# Designing a minibinder against 3-demethoxyubiquinol 3-hydroxylase

A proline, its rigid nonpolar ring set in a loop beside helices, marks this site on 3-demethoxyubiquinol 3-hydroxylase from Alphaproteobacteria. All structures and binding effects described here come from computation, not experiment.

Target sequence: MNFKNFNSKNDKEIEQMIRVNQAGEFGAKRIYDGQLAVLKNNKKYRIIKKMADQEEQHLKTFNKIMIEKGIRPTVLSPLWDIGGFVLGATTASISTEAAMACTVAVEEVIDKHYEDQKTLLHKSRKDKKLLKTIEKFRLEELEHRDIALKNNAEQTRNYKTLTKAIKTITSIAIFLSKKI

Starting binder, 67 residues: MDFKDNKYALKYAYLVYYAKKKLKELGKNNKEAEEELEKIIKEGFDKPYEYYEKFKDKIEKFLKEQQ

Each mutant is made from, and compared with, the parent sequence, meaning the best design so far.

1. What follows from changing binder valine 16 to methionine? Predicted affinity is higher, and the replacement is kept. Val16, in the first helix, lies against target Gly70, whereas Met16 meets target Phe6 in a shifted pose. The longer, flexible side chain plausibly suits that aromatic ring.

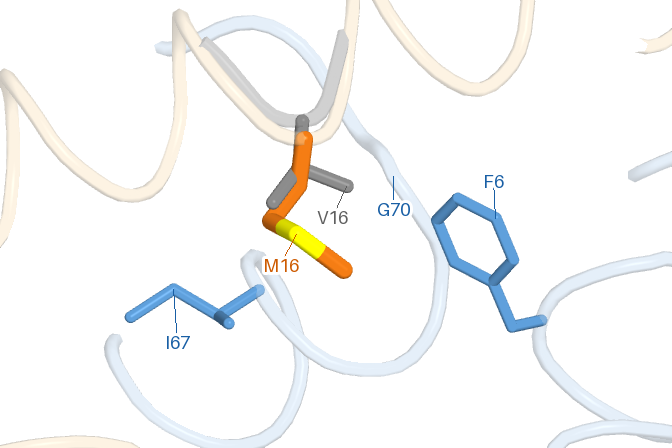
Valine 16 to methionine near target Phe6, Ile67 and Gly70, with the old side chain gray, the new one orange and target residues blue. Only one of the repeated predictions is pictured each time, with dashes for its possible hydrogen bonds; the discussion ignores those that don't recur across predictions.

2. How does the binder fare with asparagine 6 to histidine and lysine 31 to glutamate? The calculation disfavors the pair, so the parent sequence stands. His6 retains a hydrogen bond to target Asn63 but trades the Gln22 bond and Phe26 contact for Glu56 and Lys60. Position 31 makes no lasting contact, though it may still contribute.

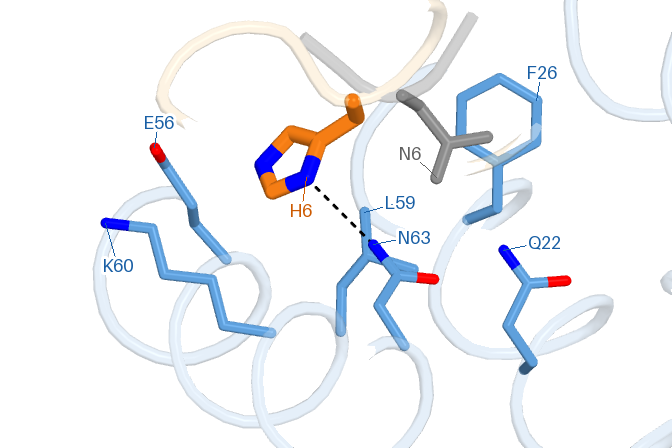
Asparagine 6 to histidine among target Gln22, Phe26, Glu56, Lys60 and Asn63.

3. What about binder asparagine 29 to aspartate with glutamate 34 to tyrosine? Predicted affinity is lower, and both are dropped. Loop position 29 stays off the interface, while Tyr34 in the second helix reaches target Phe6 and Asn7. Binder Lys20, however, loses hydrogen bonds to the target backbone at Phe6 and Ser8, which may outweigh the new packing.

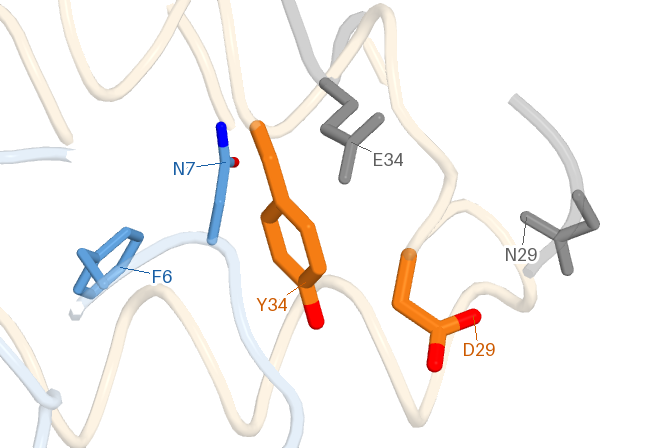
Glutamate 34 to tyrosine and asparagine 29 to aspartate, with target Phe6 and Asn7 and the old binder overlaid on the new pose.

4. What happens when the binder takes tyrosine 12 to leucine, alanine 13 to isoleucine and tyrosine 14 to tryptophan? This mutant is favored by the calculation and becomes the parent sequence. Leu12 still touches target Ile67. Ile13 keeps target Met66 and Pro73 and adds Asn63, Ile67 and Arg72. Trp14 gives up a hydrogen bond to the Pro73 backbone but extends to target Val75. Fuller nonpolar packing is the likely benefit, though no single replacement can be credited.

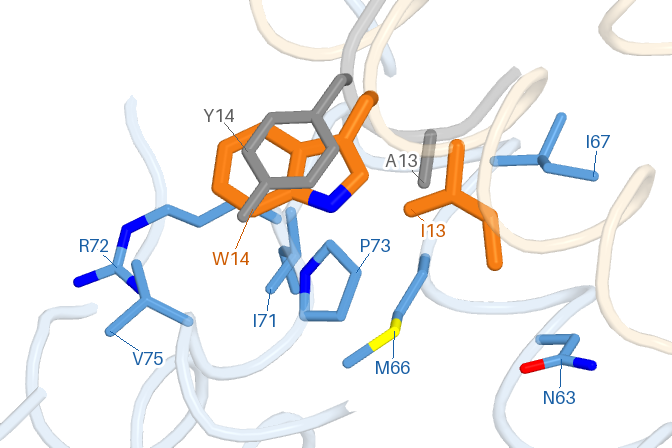
Alanine 13 to isoleucine and tyrosine 14 to tryptophan beside target Met66, Ile67, Arg72, Pro73 and Val75.

5. Where do leucine 10 to histidine, isoleucine 13 to leucine and lysine 24 to glutamine leave the binder? Predicted affinity is much lower, and none is kept. The pose moves, His10 leaves target Pro73 for Phe26 and Ser77, and Leu13 loses target Met66 and Arg72. Gln24 only grazes target Phe3. A more polar side chain at 10 and different branching at 13 may loosen the fit around the proline.

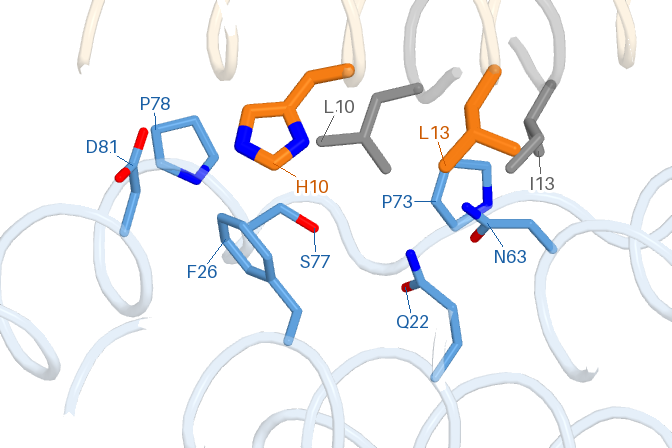
Isoleucine 13 to leucine and leucine 10 to histidine near target Phe26, Asn63, Pro73 and Ser77.

6. What does binder lysine 31 to glutamate do alone? It is disfavored by the calculation and set aside. Neither side chain touches the target steadily, and binder Glu34 and Leu37 actually gain contacts with target Asn7 and Phe6. The contacts do not explain this result, which also cautions against blaming only His6 in mutant 2.

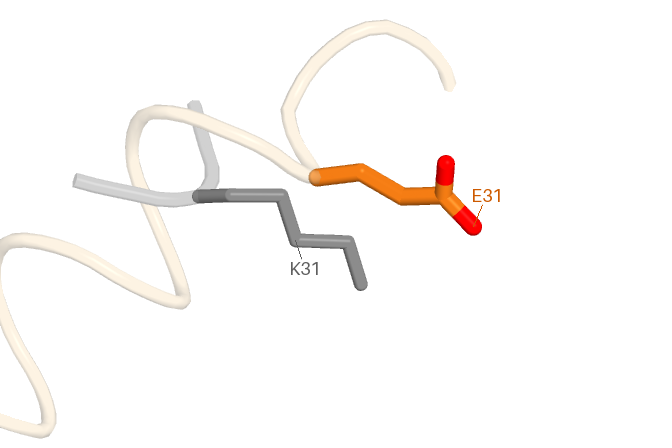
Lysine 31 to glutamate, with the old binder overlaid on the new pose and no target residue near enough to draw.

7. How do binder leucine 10 to glutamine, tryptophan 14 to tyrosine and glutamate 25 to lysine perform together? The calculation strongly disfavors them, leaving the parent sequence unchanged. Gln10 forms hydrogen bonds with target Gln22 and Ser77, and Tyr14 with the backbone of Pro73 and Thr74, while position 25 has no steady partner. Yet Tyr14 misses target Val75, and binder Leu12 and Met16 lose their packing. New hydrogen bonds must displace water, so they may not repay the lost nonpolar contact.

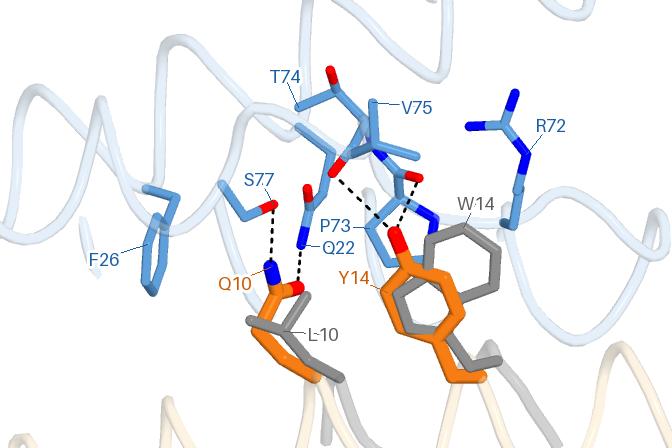
Tryptophan 14 to tyrosine and leucine 10 to glutamine with target Gln22, Pro73, Thr74, Val75 and Ser77.

8. What comes of binder isoleucine 13 to tyrosine with tryptophan 14 to isoleucine? Predicted affinity is far lower, and the mutant is discarded. No reliable pose emerges, so its contacts are unknown. Possibly tyrosine is too bulky for the space Ile13 fills by target Met66 and Pro73, or isoleucine covers the loop less well than tryptophan.

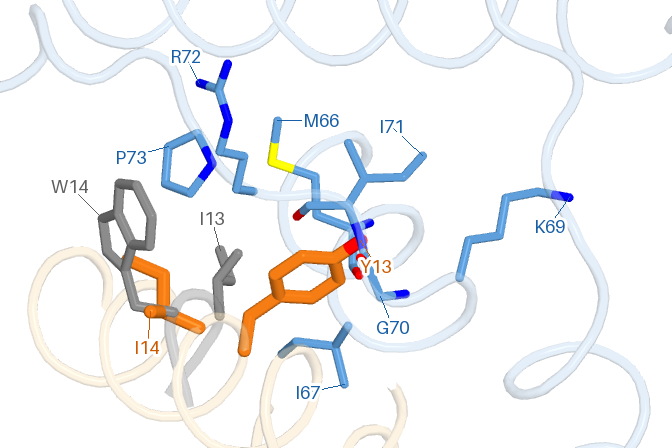
Isoleucine 13 to tyrosine and tryptophan 14 to isoleucine, overlaid on the earlier pose near target Met66, Ile67, Arg72 and Pro73.

9. How does the binder respond to phenylalanine 3 to valine, leucine 23 to serine and lysine 24 to tyrosine? The set is strongly disfavored by the calculation and is not retained. Val3 only brushes target Arg30 and Asp81, and Ser23 loses leucine's contact with target Phe3. Tyr24 meets target Phe6 in an altered pose, but binder Met16 loses that ring and Leu12 leaves target Ile67. The new packing seems a poor exchange.

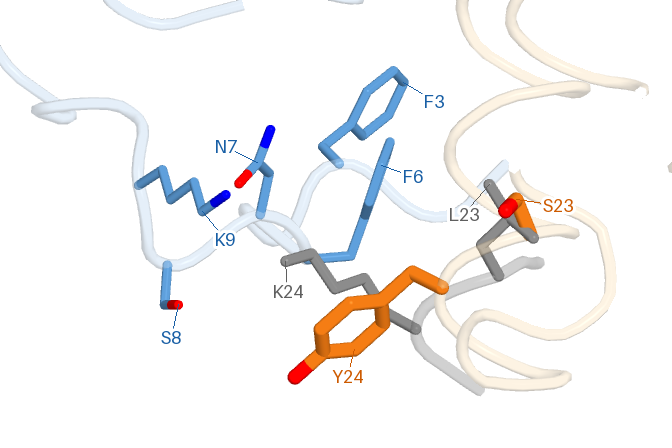
Leucine 23 to serine and lysine 24 to tyrosine near target Phe3 and Phe6.

10. What is the effect of binder lysine 20 to alanine plus glutamate 34 to glutamine? Predicted affinity is much lower, so the parent sequence stays. Lys20 donates hydrogen bonds to the target backbone at Phe6, Ser8 and Lys69, which alanine's methyl group cannot do, and the pose shifts. Since position 34 touches target Phe3 either way, losing the lysine is the likelier cause.

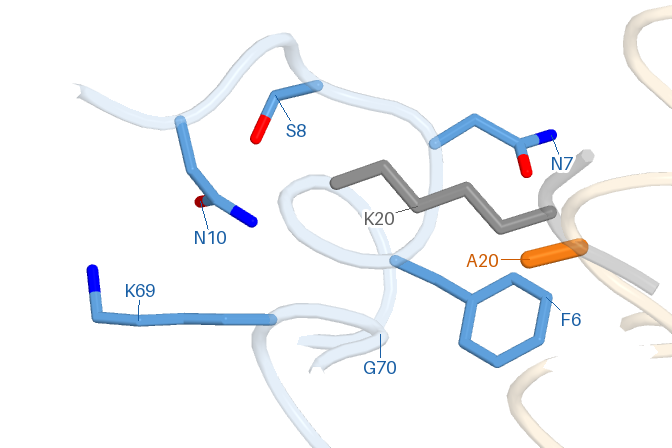
Lysine 20 to alanine beside target Phe6, Ser8, Lys69 and Gly70.

11. What about binder lysine 7 to leucine and glutamate 38 to leucine? The calculation favors this pair, and both carry forward. Leu7 only skims target Phe26 and Asp81, while Leu38 exchanges target Phe3 for a faint touch on Ile67. As the pose shifts, binder Met16 and Lys20 release target Phe6, and Lys20 bonds to the backbone of Ile67 and Glu68. This repositioning may matter more than the leucines' own contacts.

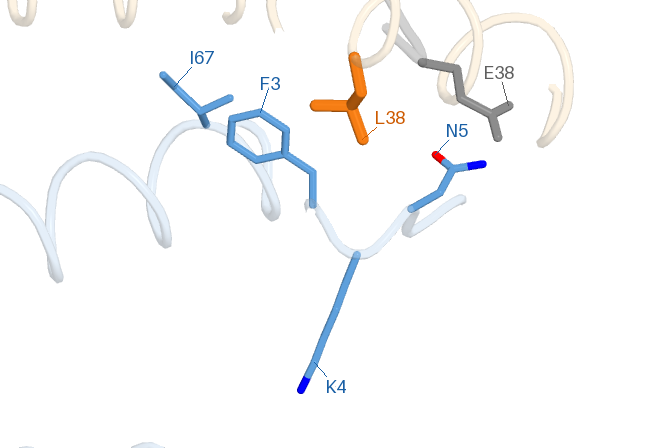
Glutamate 38 to leucine with target Phe3, Lys4, Asn5 and Ile67.

12. Where do alanine 9 to serine and aspartate 46 to leucine take the binder? Predicted affinity is far lower, and neither is adopted. Position 9 still just grazes target Asn63, and loop position 46 has no steady partner. Binder Lys20 loses its bond to target Ile67, and binder Phe45 leaves Lys64, but the replaced residues' own contacts do not explain so large a drop.

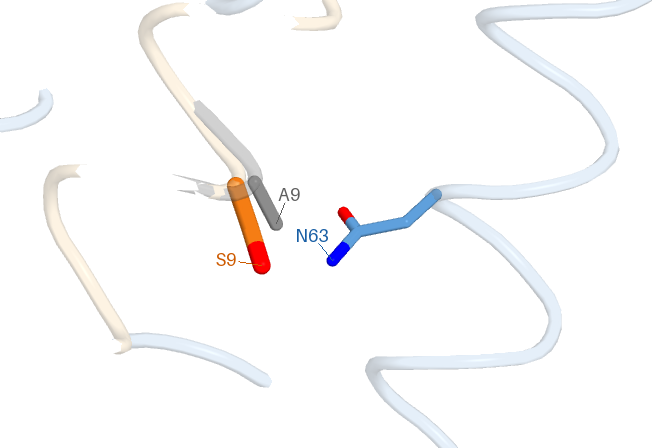
Alanine 9 to serine beside target Asn63.

13. What results from binder asparagine 30 to alanine, glutamate 34 to leucine and leucine 38 to isoleucine? The calculation strongly disfavors the mutant, and it is dropped. It cannot be placed on the target with confidence. In the parent sequence these positions offer only Leu38's light touch on target Ile67, so the contacts leave the cause unclear.

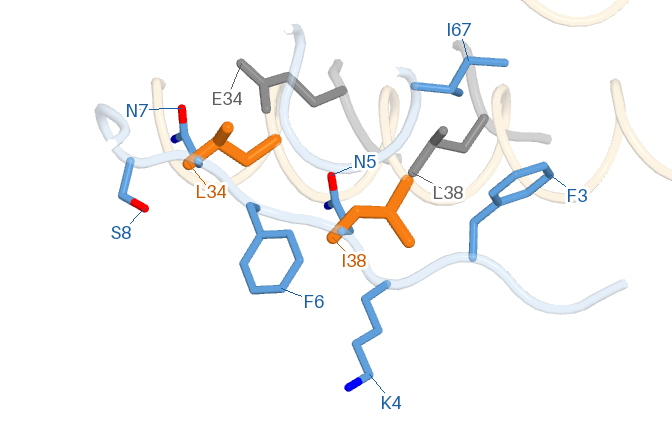
Leucine 38 to isoleucine and glutamate 34 to leucine, overlaid on the earlier pose near target Phe3, Phe6 and Ile67.

14. How do binder phenylalanine 3 to methionine, leucine 7 to alanine and isoleucine 13 to threonine fare? Predicted affinity is much lower, and the parent sequence holds. In a shifted pose, Met3 rests on target Arg30 and Ala7 makes no steady contact. Thr13 keeps target Met66 and Ile67 but loses Asn63 and Pro73, suggesting that this smaller, polar side chain bridges helix and loop poorly.

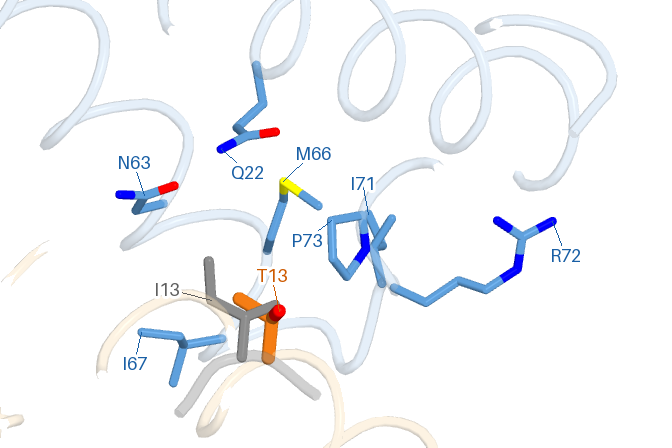
Isoleucine 13 to threonine among target Asn63, Met66, Ile67 and Pro73.

15. What follows from binder phenylalanine 3 to arginine with alanine 9 to methionine? Predicted affinity is higher, and both are kept. Where phenylalanine only brushes target Asp33, Arg3 forms a salt bridge with target Asp81 and lies against Arg30 despite their like charges. Met9 packs against target Asn63, which alanine hardly reaches. Either replacement, or both, could supply the gain.

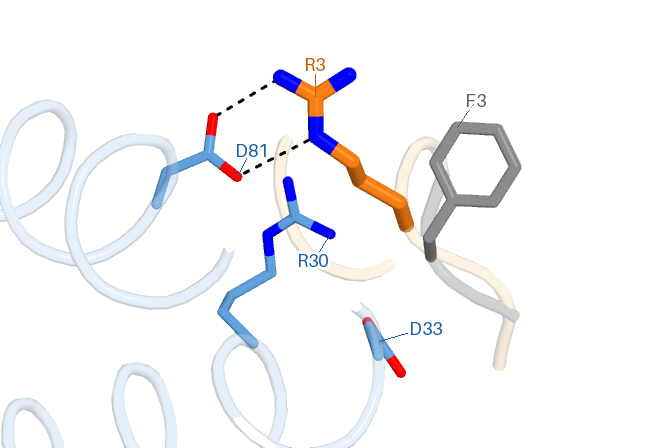
Phenylalanine 3 to arginine near target Arg30, Asp33 and Asp81.

Mutant 15 is the best design overall, with a confidently modelled interface and far higher predicted affinity than the start. It carries the replacements Arg3, Leu7, Met9, Leu12, Ile13, Trp14, Met16 and Leu38.

Final sequence: MDRKDNLYMLKLIWLMYYAKKKLKELGKNNKEAEEELLKIIKEGFDKPYEYYEKFKDKIEKFLKEQQ

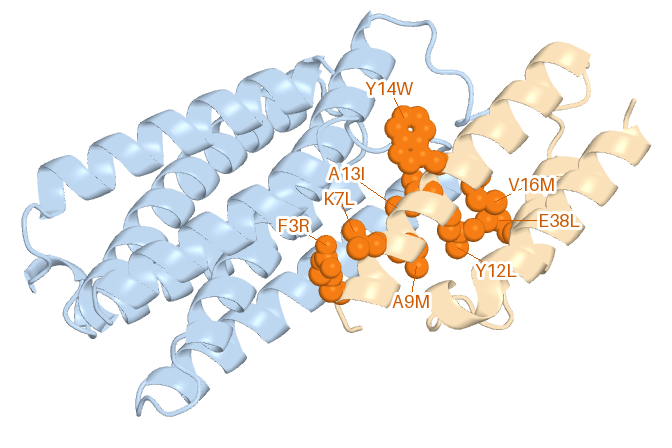
The final complex, with the target pale blue, the binder pale orange and side chains that differ from the start as orange spheres.

The predictions favor a binder whose first helix lays a nonpolar face across target Met66, Ile67 and Pro73. Isoleucine at binder position 13 spans that patch, leucine at 10 covers target Phe26 and Pro73, and aromatic Trp14 and Tyr17 lie along the loop. Binder Leu12, Met16, Ile41 and Phe45 surround target Ile67, and Met9 reaches Asn63. At the edges, the favored design places lysine at 20 for hydrogen bonds to the target backbone, asparagine at 6 toward target Glu56, and arginine at 3 toward target Asp81.

The calculation disfavors mutants with polar residues at 10, leucine, threonine or tyrosine at 13, smaller replacements for Trp14, or alanine at 20, although each was tried only alongside other changes. Glutamate at 31 is disfavored on its own. Added hydrogen bonds or peripheral contacts are not predicted to help when the central packing is lost.